# Redesigning a minibinder's interface with an HNH homing endonuclease

The target is an HNH homing endonuclease.

Target sequence: MKKENEIWKVIPNYENYEASNFGRIRSIDRVVKRDRYTTRKIKGKILQQFAKNSGYLQVNLSKNGKIETKTVHRLVAITFLENTNNYTDVNHKDENKHNNNINNLEWCTRKYNMNYNKLPLKKYKKVLKFNKEGCLLCIYTSLKEAAELSNLSKSTISGYCNNLHKDPNGYIWKYETKK

Starting minibinder: MSYEEILRLVDEFLEATSAEEYREKASEILREVNRLPGEDPELAYEVDAADINAELFVIYANQGNPLAVKTREIVRRLGEEVRELVLRRIREEQ

Predicted structure:
Amino acid sequence: MKKENEIWKVIPNYENYEASNFGRIRSIDRVVKRDRYTTRKIKGKILQQFAKNSGYLQVNLSKNGKIETKTVHRLVAITFLENTNNYTDVNHKDENKHNNNINNLEWCTRKYNMNYNKLPLKKYKKVLKFNKEGCLLCIYTSLKEAAELSNLSKSTISGYCNNLHKDPNGYIWKYETKK
Amino acid sequence: MSYEEILRLVDEFLEATSAEEYREKASEILREVNRLPGEDPELAYEVDAADINAELFVIYANQGNPLAVKTREIVRRLGEEVRELVLRRIREEQ
């Protein structure tokens, strides 16, 4: 499997924010008014994501001077995925609410989404991938998924997560810890 | 924050007259549901559904896309479903 490049697009309705195909959200570089006579430059940054209530990852965006909370999977979907059938929900195909890669998301009906997770699932230990600067790039539902999508063996990734080996490309791999 | 305060916000949402007003109110409701003292995953899911469809409504309205008409109907229906759920929660607390 070839390594995918991260692609950033402006989020519809949020001109100062972009979503990536890996499920990251960032603010862009911009100039804002400090007072009626001066301006300042604000450097863009990757936004911190949090989970609450529903288990979906969320971010806080600023729009029109107000803080708005938005779910990440839906921001990614409206930015990258066409919705020609006017579906009302977004499903995580691997049932991992933290995996917001565009390959894992699909528009769907509410009924389909609510029924998708009917069977009890084994709790799998999630695998987190960070770039060398410490920014979260990917959340994988399991060691198996991480191996398949990264074209690496399970033992290789497990070794990275357990600090037995270092990723030669500088990526940092961790198992999810309990919050 | 309380379910009664959430109900007030939902009533304001249902009184909205523009796509942007629906979007702003849906976002506000989602934020305040996160501030409830307990967890309510069902309400959070319902509000989140209303929120994304309010975002779609703005997108379609700005495009002049005819889906805006149907999406407005969806947004309103989801708001009514949120309202019914909040009322149920208020009764359960009594």
């Amino acid at each position: 499997m070839k390594k995918e490049n991260e692609i950033w697009k402006v989020i519809p309705n949020y001109e100062n924010y972009e979503a990536s195909n890996f499920g990251r959200i960032r603010s862009i570089d911009r100039v804002v008014k400090r007072d009626r006579y001066t301006t300042r430059k604000i450097k863009g940054k990757i936004l911190q994501q949090f989970a609450k209530n529903s288990g979906y990852l969320q971010v806080n965006l600023s729009k029109n001077g107000k803080i708005e909370t938005k779910t990440v999977h839906r921001l990614v979907a409206i930015t990258f995925l066409e919705n020609t059938n006017n579906y009302t929900d977004v499903n995580h195909k691997d049932e991992n609410k933290h995996n917001n890669n565009i390959n894992n998301l699909e528009w769907c009906t509410r009924k389909y989404n609510m029924n998708y997770n009917k069977l009890p699932l084994k709790k799998y230990k999630k695998v987190l991938k960070f770039n060398k600067e410490g920014c979260l790039l990917c959340i994988y539902t399991s060691l198996k998924e991480a191996a398949e999508l990264s074209n690496l063996s399970k033992s290789t990734i497990s070794g990275y997560c357990n600090n037995l080996h270092k990723d030669p490309n500088g990526y940092i791999w961790k198992y999810e810890t309990k919050k | 924050m309380s379910y009664e305060e959430i109900l007030r916000l939902v009533d304001e949402f249902l009184e909205a007259t523009s796509a942007e007003e629906y979007r702003e109110k849906a976002s506000e409701i989602l934020r305040e549901v996160n501030r409830l003292p307990g967890e309510d995953p069902e309400l959070a899911y319902e509000v989140d559904a209303a929120d994304i469809n309010a975002e779609l409504f703005v997108i379609y309205a700005n495009q002049g896309n005819p889906l805006a008409v149907k999406t407005r109907e969806i947004v309103r229906r989801l708001g009514e479903e949120v309202r019914e759920l909040v009322l149920r929660r208020i009764r359960e607390e009594q």

All structures and binding effects described here are computed rather than measured, and may be mistaken.

## Helices 3 and 4 along the target's surface

Round 1 makes the binder substitutions N53->Q/L67->Y/K70->R, and the variant is predicted to bind more weakly than the starting design. On helix 3, Q53 keeps the asparagine's packing against target T88 and its hydrogen bond to that residue's backbone. On helix 4, Y67 still lies against target N86 and adds a hydrogen bond to the backbone of target T84, while R70 only grazes the surface. These contacts do not explain the decline, and the starting design stays.

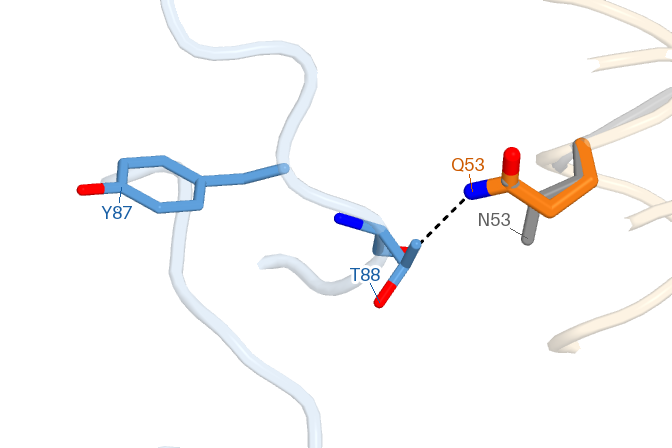
N53->Q beside target Y87 and T88, with the old binder laid onto the new pose, the old side chain in gray, the new one in orange and target residues in blue. In every panel, a dashed line is a polar contact in that particular model; only those that persist from model to model count as bonds in the text.

Round 2 tries A49->E on helix 3, and computed binding goes down sharply. The alanine sits just within reach of target R74 and D89. Glutamate brings bulk and a negative charge to this site of mixed charges, but the variant cannot be placed reliably on the target, so the cause is uncertain. The substitution is set aside.

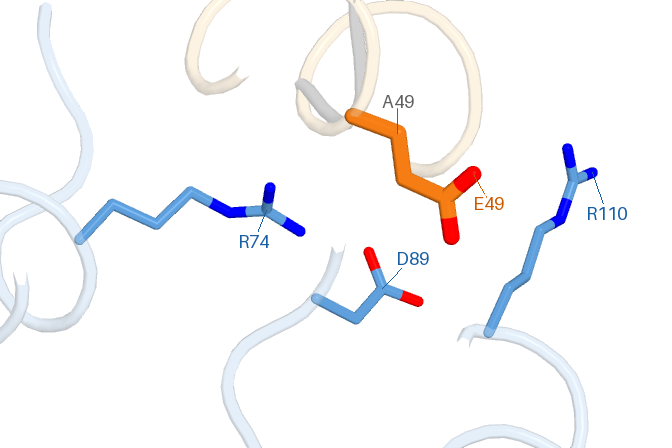
A49->E near target R74, D89 and R110, with the variant laid onto the earlier design's pose.

With D48->A in round 3, computed binding is essentially unchanged. The aspartate, also on helix 3, forms a hydrogen bond to target T71 and a salt bridge with target R74, whereas alanine merely rests against R74. Binder I52 and L67 also lose their packing against target W107 and N86, respectively. One possible reading is that the aspartate's bonds only just repay the cost of stripping water from its charge. With nothing gained, D48 stays.

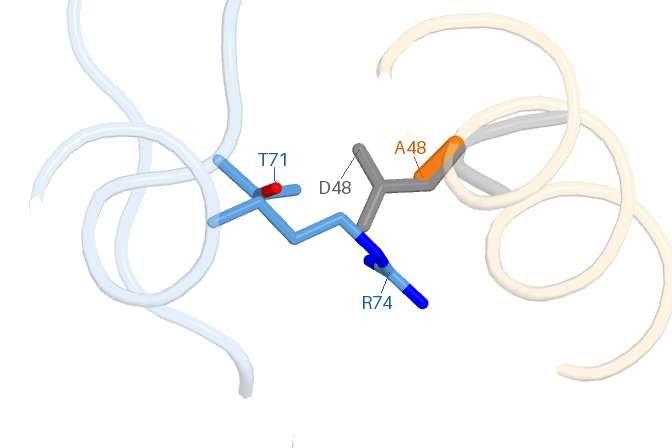
D48->A beside target T71 and R74, with the old binder laid onto the new pose.

Round 4 introduces A44->F near the start of helix 3, and the variant is predicted to bind much more tightly. Alanine reaches only target N53. Phenylalanine keeps that contact and extends to target S54 in the same loop and to the strand residues Q58 and T71. Polar residues like these still offer carbon surfaces, and the broad ring probably covers a patch that a methyl group leaves open. This variant becomes the best design so far.

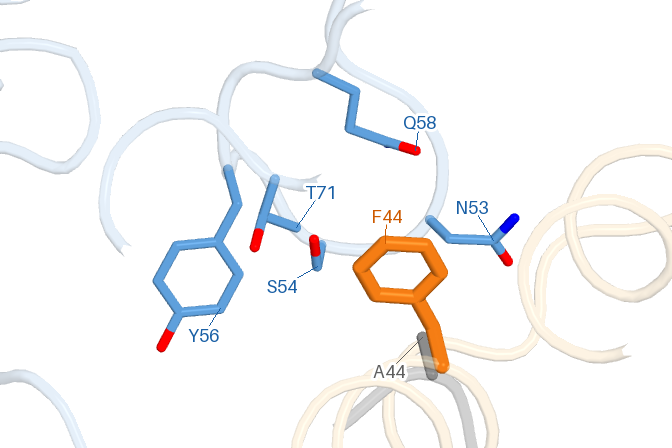
A44->F among target N53, S54, Y56, Q58 and T71.

## The contacts around target K70 and T88

Round 5 combines E24->D/E39->I/E55->A, and the result is far inferior by the score to the best design so far. On helix 3, E55 hydrogen-bonds to target N13 and Y14 and forms a salt bridge with target K70. Alanine makes none of these bonds, and binder V58 also loses its packing against N13. In the binder's loop, I39 gives up the glutamate's contacts with target K52 and N53, while position 24 on helix 2 has little contact to lose. Removing the E55 network is a plausible cause, though the substitutions are not separated, and none is kept.

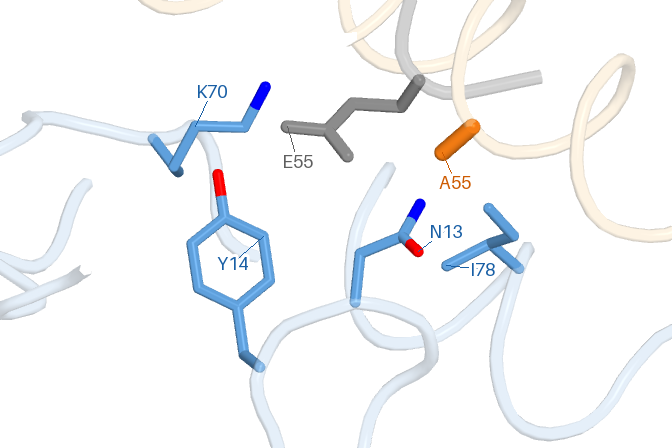
E55->A with target N13, Y14, K70 and I78.

In round 6, L30->M on helix 2 leaves predicted binding about where it is. Leucine brushes target T69 and K70, and the longer, more flexible methionine settles against T69. That modest extra packing apparently counts for little, so the best design so far keeps leucine.

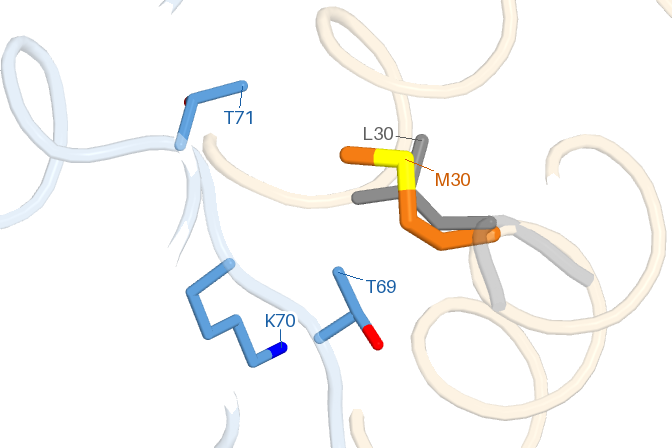
L30->M next to target T69, K70 and T71.

Round 7 makes N53->M in the binder, and computed binding goes up. Methionine gives up the hydrogen bond to the backbone of target T88, but lies against both T88 and N86. Elsewhere, binder Y45 gains packing against target D89, and binder I74 against target N86. A flexible nonpolar side chain seems to fit this surface well enough to outweigh the lost bond. M53 is carried forward with F44.

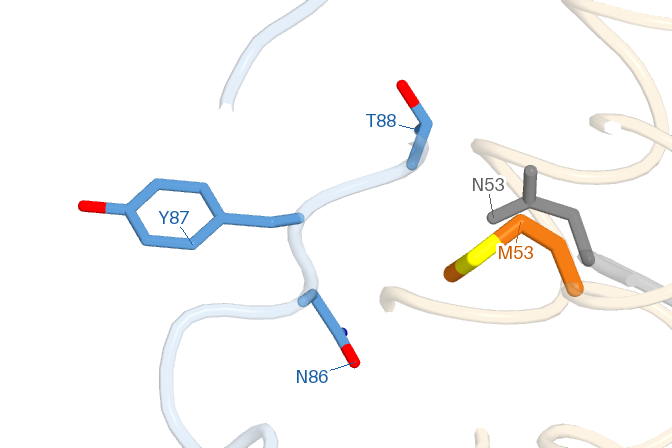
Binder N53->M beside target N86, Y87 and T88.

The substitution in round 8 is D51->L on helix 3, and the variant is predicted to bind far more weakly. The aspartate forms a salt bridge with target K70, whereas leucine only skims that lysine and target T69. Binder S27 loses its hydrogen bond to K70 as well. The likely lesson is that this lysine needs polar partners, which a hydrocarbon of similar size cannot replace. D51 is retained.

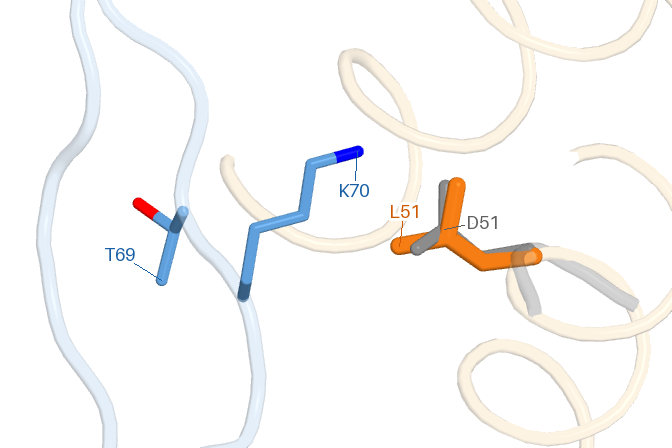
D51->L facing target T69 and K70.

Round 9 tests E55->S/L56->V/V58->T, all on helix 3, and the variant is inferior by the score. Serine keeps a hydrogen bond to target N13 but no longer reaches target Y14 or K70. V56 holds on to target I78 and loses W107, T58 makes only slight contact with N13, and binder Y45 loses its hydrogen bond to target N113. As in round 5, shortening E55 accompanies a decline, although the reduced packing could also contribute. The set is discarded.

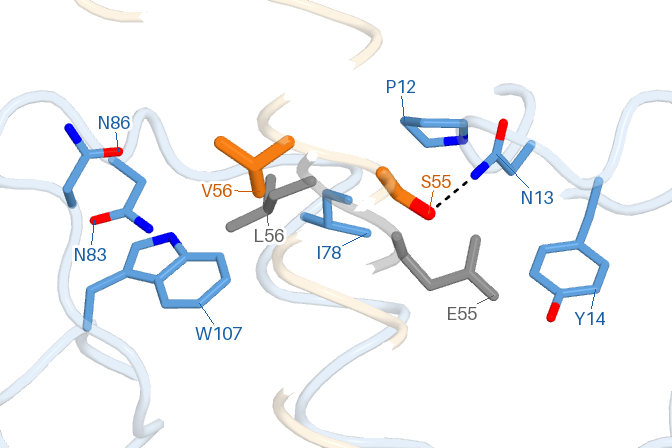
E55->S and L56->V with target residues including N13, Y14, I78 and W107.

## Helix 3 and its neighbors, from target R110 to the N53 loop

Round 10 brings together L30->M/A49->E/I52->T, and the result is superior by the score. E49 lies against target D89 and R110 and forms a salt bridge with the arginine, despite the like charge on D89. R110 also changes partners, losing its salt bridge with binder E46 and gaining one with binder E81. T52 gives up the isoleucine's contact with target I78, stays against target R74 and W107, and adds a hydrogen bond to R74. M30 remains at the fringe of the interface.

All three substitutions enter the best design so far, and none can take the credit alone. The contrast with round 2 shows that the effect of A49->E depends on its surroundings. The smaller, polar T52, about a helical turn away, may help accommodate the glutamate, but F44 and M53 are also new since that round.

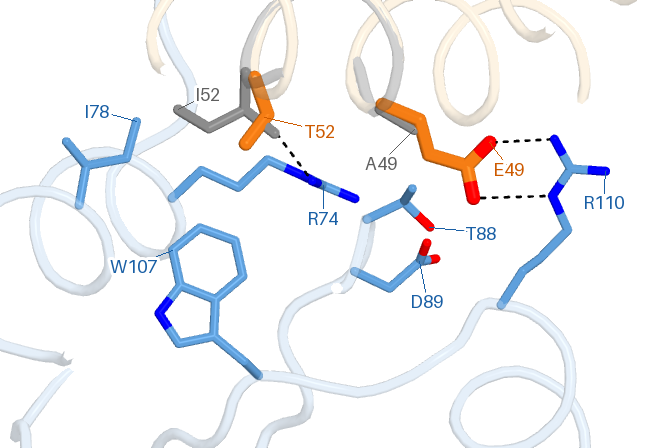
I52->T and A49->E with target R74, I78, T88, D89, W107 and R110.

Round 11 makes F44->R, and computed binding goes down steeply. Arginine offers a hydrogen bond to target Q58 in place of the ring's packing across target N53, Q58 and T71. On helix 2, binder N34 loses its hydrogen bonds to target N53 and Q58, and binder R31 comes away from target I67. New contacts from binder E39, Y45 and E49 do not compensate. Taken with round 4, this suggests that position 44 needs a broad nonpolar face and that length alone is not enough. F44 stays.

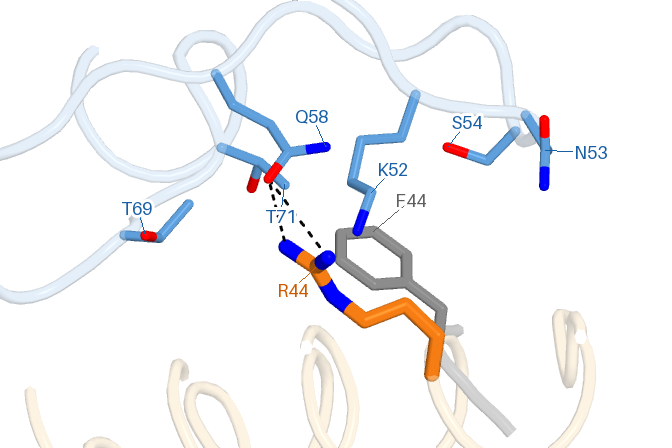
F44->R among target K52, N53, S54, Q58, T69 and T71.

The round 12 variant, E24->D/L36->D/Y45->W, is predicted to bind much more weakly. Tryptophan still lies against target Y56 and D89, but loses the tyrosine's hydrogen bonds to target D89 and N113 and its packing against M114. D24 puts a negative charge near target E68, and D36, in the binder's loop, scarcely reaches target N53. Binder R31, N34 and E39 lose contacts, while P37 gains packing against target K52. The bulkier ring, charge repulsion or a disturbed loop could each be responsible, and the variant is dropped.

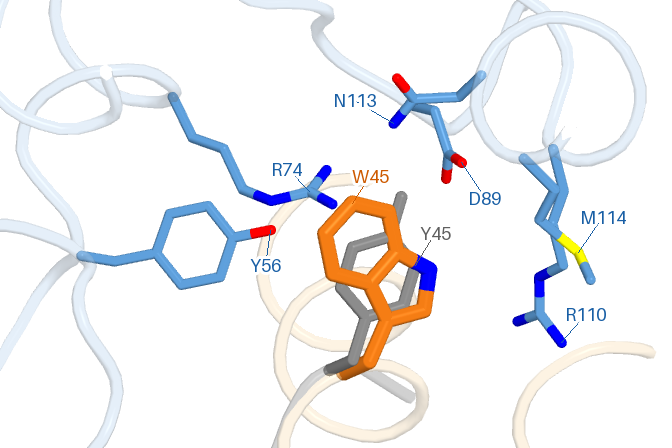
Y45->W with target Y56, R74, D89, R110, N113 and M114.

Round 13 tries Y45->N/E46->L/L67->I, which comes out about level by the score. Asparagine trades all the tyrosine's contacts for a hydrogen bond to target S54. L46, like the glutamate before it, has only glancing contact with target R110, and I67 fits more closely against target T84 and N86. Binder E49 shifts its packing from target D89 to T88, where it also gains a hydrogen bond. Gains may be offsetting losses here, so the tyrosine's bonds are not indispensable and may not by themselves explain round 12. The best design so far is unchanged.

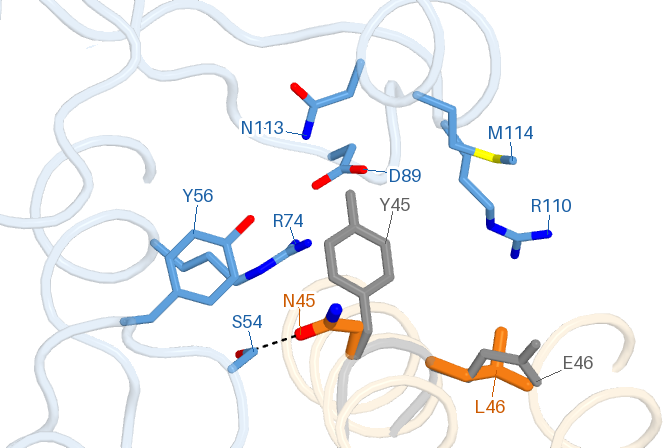
Y45->N and E46->L with target residues including S54, Y56, D89, R110 and N113.

In round 14, P41->L at the start of helix 3 sends computed binding down. Proline rests against target N53, whereas leucine contacts target S54. Binder N34 and the backbone of D40 lose their hydrogen bonds to target N53, and binder R31 loses contact with target I67. Several new contacts, including a salt bridge from binder E28 to target K66, do not make up the difference. Proline's rigidity suits the first turn of a helix and may hold the adjoining loop in position, so it is kept.

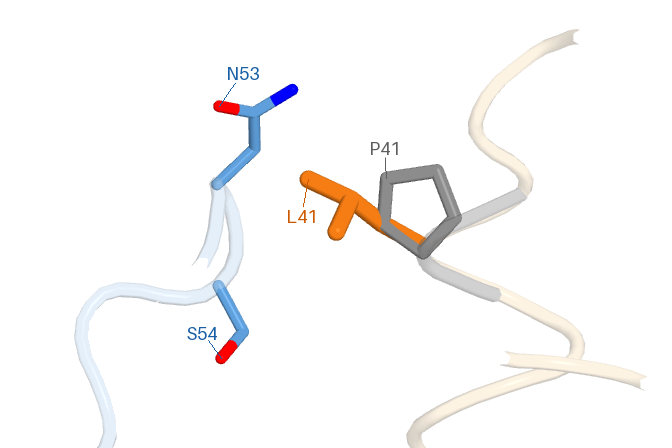
P41->L beside target N53 and S54, with the old binder laid onto the new pose.

## The center and rim of the interface

Round 15 applies D48->Y/T52->D/L67->Q, and the variant is far inferior by the score. In the best design so far, D48 and T52 both engage target R74, while L67 sits loosely by the target loop around N86. No dependable binding pose emerges for the variant, so its contacts are unknown. Since alanine is tolerated at position 48, crowding by tyrosine or an added negative charge near binder E49 seems a likelier cause than the lost salt bridge. None of the substitutions is adopted.

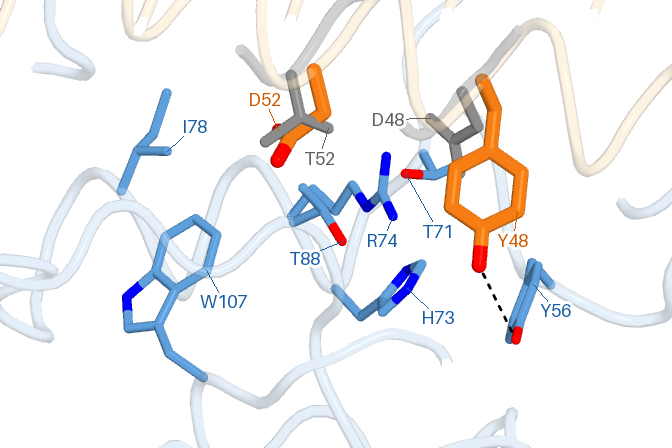
D48->Y and T52->D with target residues including T71, H73, R74, I78 and W107.

Round 16 tests binder K70->R alone, and computed binding holds steady. Both side chains are long and positively charged, and from helix 4 each only grazes target N86. This hints that the decline in round 1 involves the other substitutions, although the surrounding design has since changed. Lysine stays.

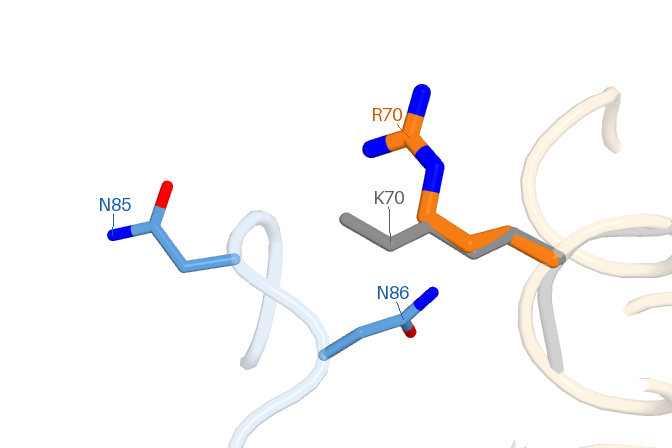
Binder K70->R near target N85 and N86.

Round 17 makes D40->A in the loop before helix 3, and the variant is predicted to bind about as tightly as the best design so far. The hydrogen bond to target N53 comes from the backbone, so alanine preserves it, which probably explains why the side chain matters so little. The substitution is not carried forward.

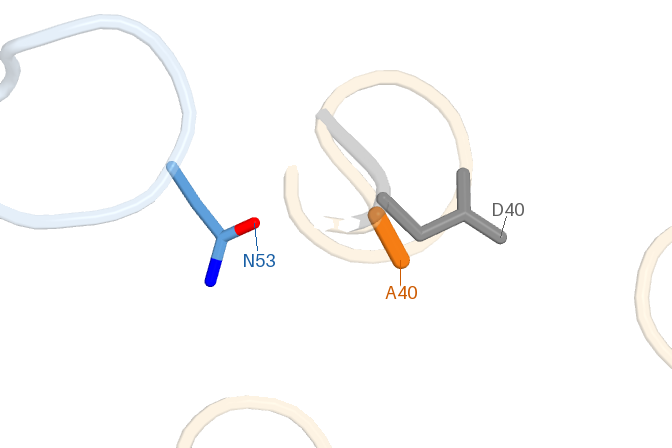
D40->A beside target N53.

## The interface as a whole

The best design overall comes from round 10. It carries L30->M/A44->F/A49->E/I52->T/N53->M, has a confidently modelled interface and is predicted to bind much more tightly than the starting design.

Final sequence: MSYEEILRLVDEFLEATSAEEYREKASEIMREVNRLPGEDPELFYEVDEADTMAELFVIYANQGNPLAVKTREIVRRLGEEVRELVLRRIREEQ

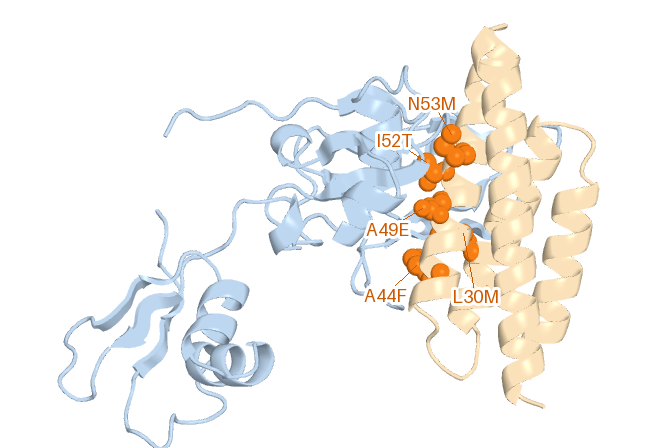
The whole final complex, with the target in pale blue, the binder in pale orange and the side chains that differ from the start as orange spheres.

The predictions favor a binder whose helix 3 carries the interface with a mix of nonpolar packing and well-placed acids. The clearest gains come from phenylalanine at position 44, over target N53, Q58 and T71, and methionine at position 53, against target N86 and T88. Target K70 appears to want acidic partners: D51 and probably E55, which also bonds to target N13 and Y14. E49 facing target R110 and T52 facing target R74 are supported only in combination, alongside M30. Proline is preferred to leucine at position 41, while D40->A, D48->A and binder K70->R make little difference.

The predictions argue against arginine or alanine at position 44, leucine at position 51 and adding E49 alone to the starting design. Less directly, because the evidence comes from combined substitutions, they discourage shortening E55 or L56, placing aspartate at position 24 or tryptophan at position 45, and pairing a bulky residue at position 48 with an acid at position 52.